# Interface substitutions in a minibinder against NusB

The target is transcription antitermination protein NusB from Burkholderia pseudomallei.

Target sequence: MKKSARRQSRELATQGLYQWLLSNAAPGEIDAQLRGALGYDKADKTLLDTILHGVIREHATLAEAISPSLDRPIDQLSPVERAVLLIATYELTHQIETPYRVIINEAVELAKTFGGSDGYKYVNGVLDKLAVKLRPAETQARRGA

Starting binder sequence: MKGLDKMSKKELIKVLKEKASEVKDAVDNGASAKTVVKKLKDPVEVGEALRKKNPGSSGFLKILKKGKDEGTEETIKDAYNFIFMWLSN

A model of the two together, with the target as the first chain:
Amino acid sequence: MKKSARRQSRELATQGLYQWLLSNAAPGEIDAQLRGALGYDKADKTLLDTILHGVIREHATLAEAISPSLDRPIDQLSPVERAVLLIATYELTHQIETPYRVIINEAVELAKTFGGSDGYKYVNGVLDKLAVKLRPAETQARRGA
Amino acid sequence: MKGLDKMSKKELIKVLKEKASEVKDAVDNGASAKTVVKKLKDPVEVGEALRKKNPGSSGFLKILKKGKDEGTEETIKDAYNFIFMWLSN
């Protein structure tokens, strides 16, 4: 199956954030690398830019939002898990037009694609808890239904 | 490696993918840390040439160099994960 432009954007954002988390590269340097990366031409550039720069700008606030749902300090998560959780939390917080189930599914797919064999299960569990807090209207309607 | 400075950005990316694939295969086949560190030399060299043509690749290069220079389980895993992620695009 052909990958959607939005999924391509999330995969590139994961790559950019992985680089940022491990190397402290400047955001403009990450932008330049991603413009030359394979698959960039097929990505939704607006979504990629929004997620990548939004996560970097709001990193501290996003990490604080994620931490109560974790079983250990966020710094002890793998860099893939951290990047995926930061992206999903940004989307749950700011991308209100995107249903929370889509956001969680895309995060799980990122974790499956880039993570270890069971990391996606952990990501799913964390985001299930977090969605109750960040999307209470959507998650309450699902429970009532 | 010969002629890296004469290669285009696209050619360097192709060689980088080949050399990164060799590292990935070595790790997948259970190669020792010493062997993986040795195999990291090639993609680092190609990455240096690529950085000269595309300054935005320095963060990616830093991850690979840390695996090569430090050779710890953690830094090798970080380099492997980045390679795997990059080859998945």

All structures and all effects of substitutions described here are computed predictions, not measurements.

## Helices 3 and 4 of the binder

With the starting binder as baseline, the mutant carrying glutamate in place of Lys9, histidine in place of Asn81 and lysine in place of Phe84 is predicted to be worse. Asn81 and Phe84 originally rest against target Tyr18 and Phe114, respectively, while Lys9 makes no consistent contact. The mutant cannot be placed reliably, leaving the cause unresolved.

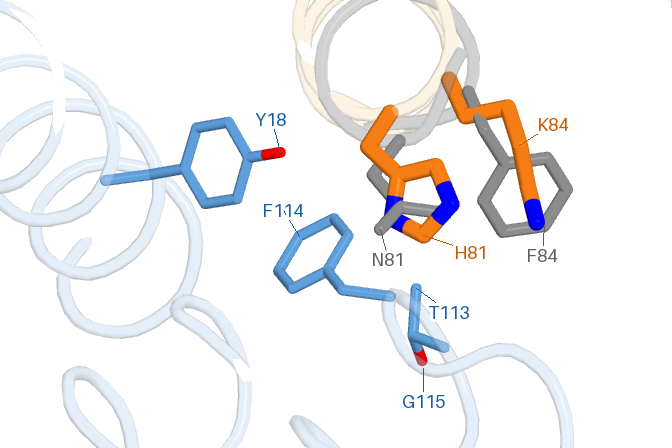
Histidine in place of Asn81 and lysine in place of Phe84 near target Tyr18 and Phe114, with old side chains gray, new ones orange and target residues blue. These views use one predicted model apiece and draw its polar contacts as dashes; only those that persist from model to model count as bonds in the text.

Following introduction of phenylalanine in place of Lys17, asparagine in place of Gly56 and arginine in place of Ser58, the modelled complex is less stable. Ser58 in helix 3 originally hydrogen-bonds to target Glu29. Arginine could in principle pair with that carboxylate, but the mutant's binding mode is too uncertain to tell.

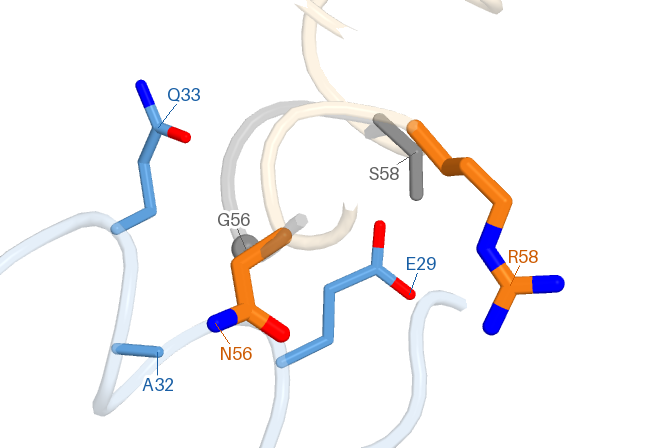
Asparagine in place of Gly56 and arginine in place of Ser58, with target Glu29, Ala32 and Gln33.

After receiving tryptophan in place of Phe84, threonine in place of Trp86 and valine in place of Asn89, the binder is expected to bind more loosely. Of the replaced residues, only Phe84 makes substantial contact, with target Phe114. No dependable arrangement emerges to explain the decline.

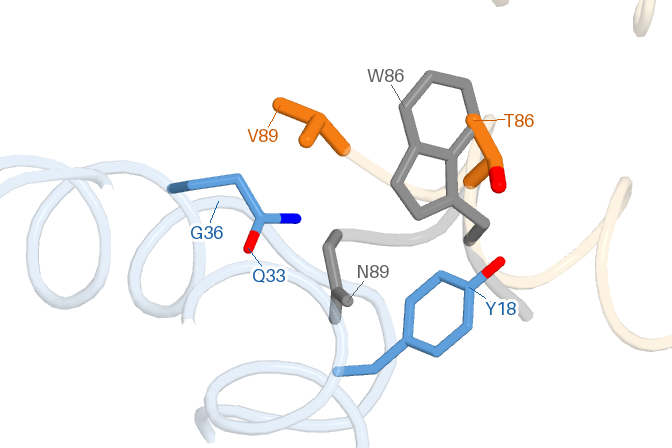
Valine in place of Asn89 and threonine in place of Trp86, with target Tyr18, Gln33 and Gly36 and the old binder superimposed on the new pose.

Relative to the baseline, methionine in place of Lys77 with lysine in place of Phe84 is predicted to be better. Position 77 only grazes target Tyr18 either way, and Lys84 makes less contact with target Phe114 than the aromatic ring does. Elsewhere, binder Phe82 gains packing against target Gln19, and binder Asn89 against target Leu38. The benefit may be indirect, and neither substitution can be credited alone. Both enter the baseline.

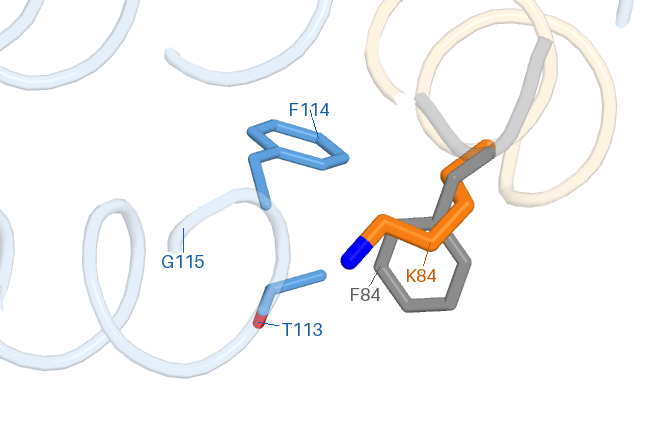
Lysine in place of Phe84, with target Thr113, Phe114 and Gly115.

## The surface around target Gln19

With serine in place of Gly59, the modelled complex is about equally stable. Glycine only skims target Gln19, Ser23 and Ala25, whereas serine hydrogen-bonds to Gln19. Binder Lys62 meanwhile trades packing against target Ser23 for a salt bridge with target Glu29. The new polar contacts may merely repay the cost of displacing water, and glycine stays.

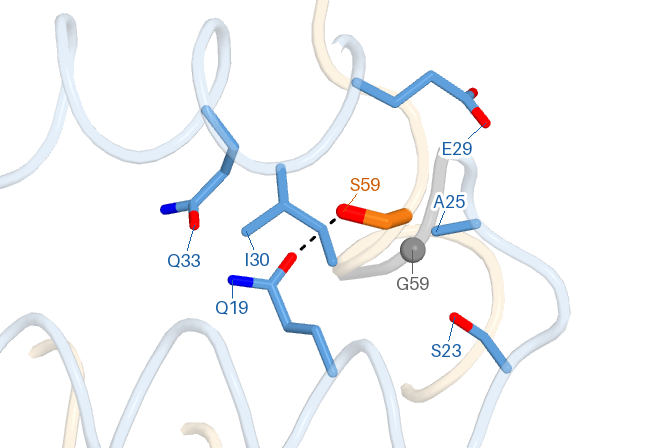
Serine in place of Gly59, with target Gln19, Ser23 and Glu29.

After taking lysine in place of Gly59, the binder is expected to bind far more loosely. No reliable placement is found. Since serine is tolerated, the long, charged side chain plausibly does not fit where helix 3 approaches the target.

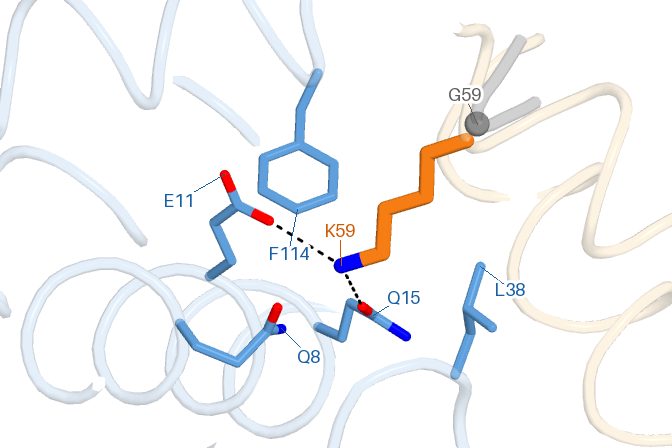
Lysine in place of Gly59, with target Glu11, Gln15 and Leu38 and the old binder superimposed on the new pose.

## Helix 4 and the C-terminal loop

Against the baseline, the mutant with methionine in place of Asn81, leucine in place of Phe82 and asparagine in place of Trp86 is predicted to be roughly equivalent. Positions 81 and 82 still lie against target Tyr18, and Asn86 adds a hydrogen bond to target Gln15, but binder Ile63 loses its packing with target Tyr18. The baseline stands.

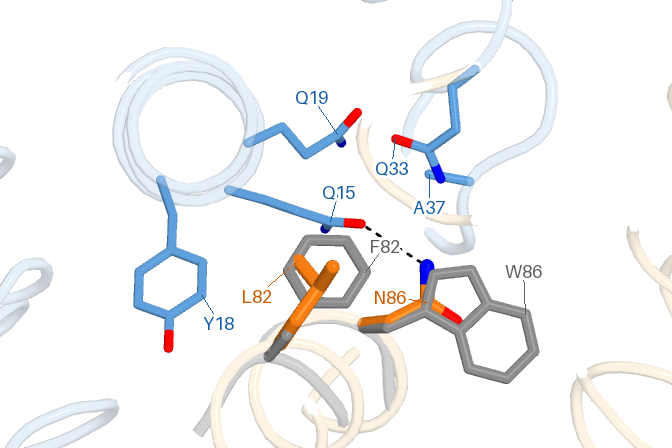
Leucine in place of Phe82 and asparagine in place of Trp86, with target Gln15, Tyr18 and Gln19.

Following introduction of aspartate in place of Ser88, the computed complex is less stable. This loop serine lightly contacts target Lys3, Glu11 and Phe114. Aspartate packs against Phe114 but brings its negative charge close to Glu11, suggesting repulsion.

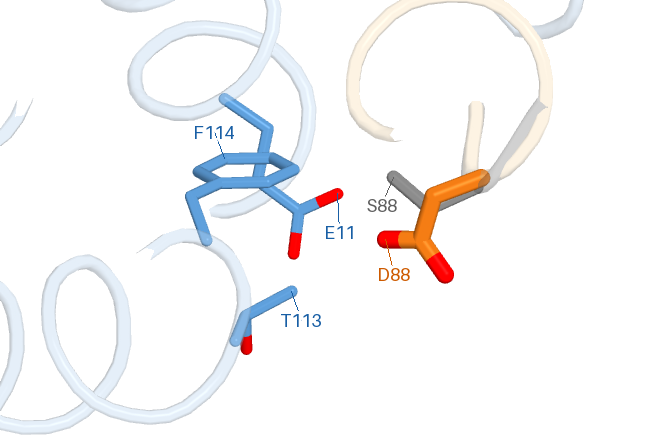
Aspartate in place of Ser88, with target Glu11, Thr113 and Phe114.

After receiving only leucine in place of Phe82, the binder is predicted to bind far more tightly. Phenylalanine spans target Gln15, Tyr18 and Gln19, whereas leucine settles mainly on Tyr18. Binder Phe60 gains a backbone hydrogen bond to target Gln19 and packing with target Gln33, and binder Lys84 now lies against target Phe114. The smaller hydrophobic side chain may let both helices seat better, a benefit apparently offset earlier by Met81, Asn86 or both. Leu82 joins the baseline.

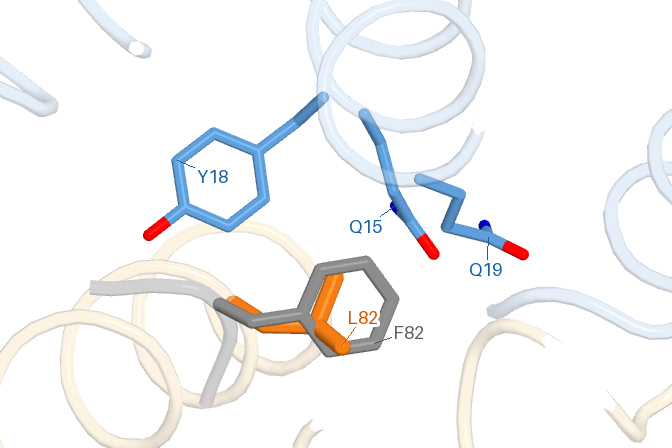
Leucine in place of Phe82, with target Gln15, Tyr18 and Gln19.

Compared with this baseline, glutamine in place of Lys62 with methionine in place of Ser88 is computed to be about equivalent. The hydrogen bond from position 62 moves from the backbone of target Ser23 to that of Asn24. Met88 covers target Thr113 and Phe114 but lacks serine's backbone hydrogen bond to target Lys3. These exchanges appear to balance, and neither is kept.

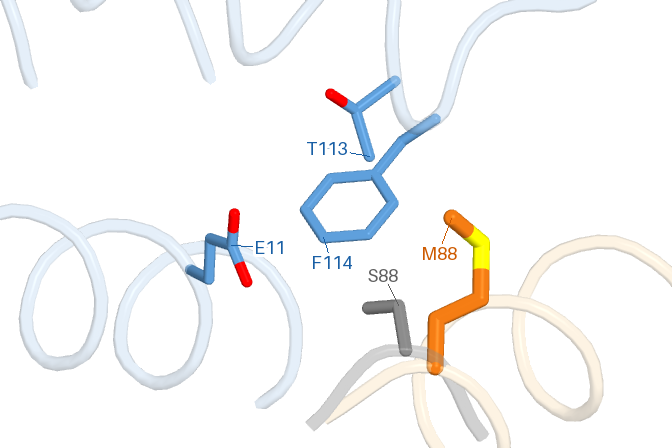
Methionine in place of Ser88, with target Glu11, Thr113 and Phe114.

With aspartate in place of Ser88 and phenylalanine in place of Asn89, the modelled complex is much less stable. Asp88 forms a salt bridge with target Lys3 yet again approaches target Glu11. Asn89 hydrogen-bonds to target Gln8 and contacts target Leu12 and Leu38, whereas Phe89 finds no lasting partner. Both substitutions may loosen the loop.

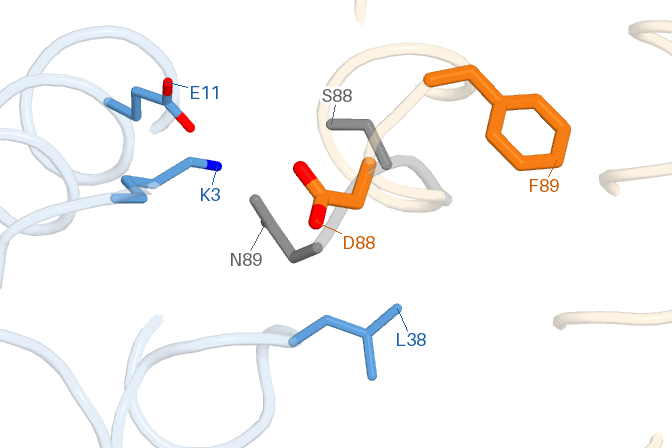
Phenylalanine in place of Asn89 and aspartate in place of Ser88, with target Lys3, Glu11 and Leu38 and the old binder superimposed on the new pose.

After taking glutamine in place of Asn81, serine in place of Trp86 and tyrosine in place of Asn89, the binder is expected to bind more loosely. Gln81 adds a hydrogen bond to the backbone of target Phe114, and Tyr89 rests on target Leu38 and Gly39. However, the small Ser86 gives up tryptophan's packing against target Gln15 and Leu38, which may outweigh those contacts.

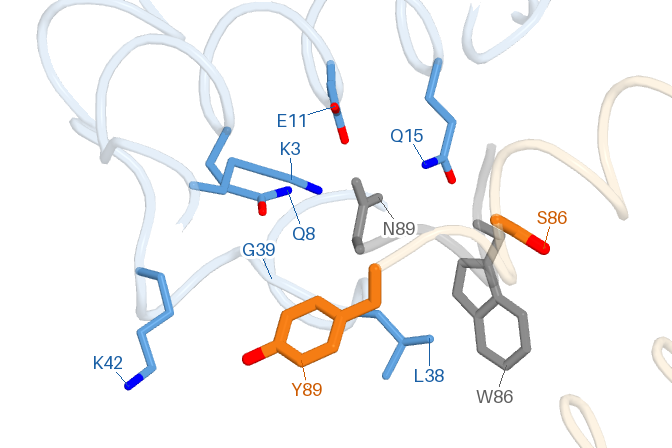
Tyrosine in place of Asn89 and serine in place of Trp86, with target Lys3, Gln15, Leu38 and Gly39.

Against the Leu82 baseline, aspartate in place of Ser88 alone is predicted to be worse. The backbone hydrogen bond to target Lys3 survives, but packing with target Phe114 disappears. No close approach to target Glu11 appears here, so direct repulsion cannot readily explain every Asp88 result.

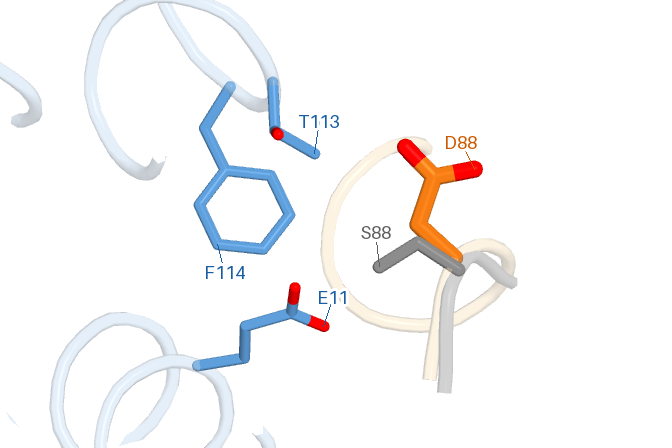
Aspartate in place of Ser88, beside target Glu11, Thr113 and Phe114.

## From target Tyr18 to Leu38

Following introduction of phenylalanine in place of Ser57, serine in place of Gly59 and phenylalanine in place of Trp86, the modelled complex is far more stable. Ser57 scarcely reaches target Gln33, whereas Phe57 covers target Gln33 and Gly36, where the absent side chain may leave room for a ring. Ser59 hydrogen-bonds to target Ser23 and Glu29, as binder Ser58 releases the latter. Phe86 preserves hydrophobic contact with target Leu38. No substitution is isolated here, and Ser59 alone is neutral on an earlier baseline. All three are carried forward.

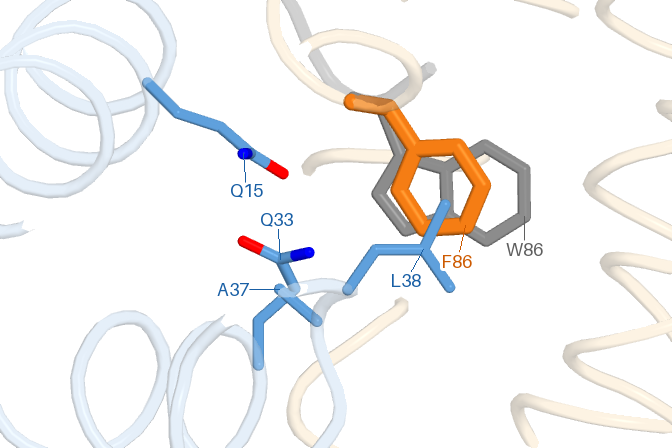
Phenylalanine in place of Trp86, with target Gln15, Gln33, Ala37 and Leu38.

After receiving tyrosine in place of Phe57, valine in place of Leu82 and phenylalanine in place of Met85, the binder is predicted to bind more loosely. Tyr57 keeps target Gln33 but loses Gly36. Val82 and Phe85 retain their predecessors' partners, yet binder Phe60 no longer packs against target Gln19 and Gln33, suggesting that the altered shapes disturb helix 3. The baseline is retained.

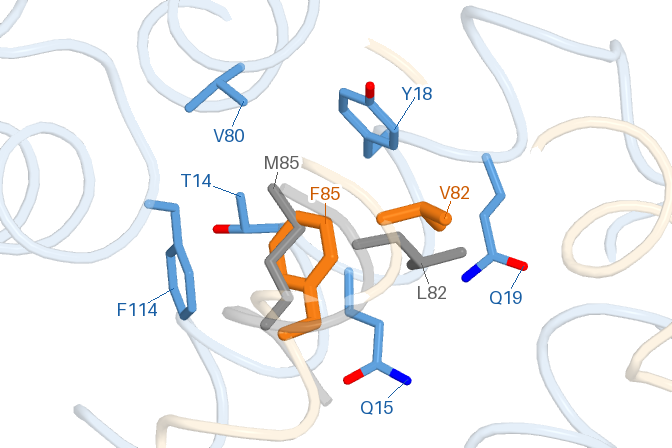
Phenylalanine in place of Met85 and valine in place of Leu82, with target Thr14, Gln15, Tyr18, Gln19 and Phe114.

## The complete interface

The best design carries Phe57, Ser59, Met77, Leu82, Lys84 and Phe86. It is predicted to be far better than the start, with a confidently modelled interface.

Final binder sequence: MKGLDKMSKKELIKVLKEKASEVKDAVDNGASAKTVVKKLKDPVEVGEALRKKNPGFSSFLKILKKGKDEGTEETIMDAYNLIKMFLSN

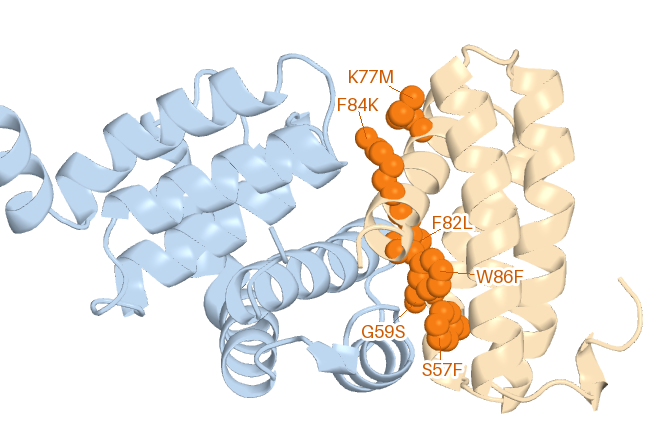
The final complex, with the target pale blue, the binder pale orange and side chains differing from the start as orange spheres.

The predictions favor a binder whose helix 4 surrounds target Tyr18 with Asp78, Asn81, Leu82 and Met85, the clearest single preference being leucine over phenylalanine at 82. Binder Lys84, Met85 and Ser88 meet target Phe114, while an aromatic residue at 86 joins Ile13, Lys17 and Asn89 around target Leu38. On helix 3, the favored combination has phenylalanines at 57 and 60 against target Gln33, a small hydrogen-bonding residue at 59, and hydrophobic Ile63 against target Leu22.

The predictions disfavor lysine at binder position 59 and aspartate at 88. Small polar residues at 86 and hydrophobic or aromatic replacements for Asn89 also look unpromising, although that evidence comes only from combined substitutions.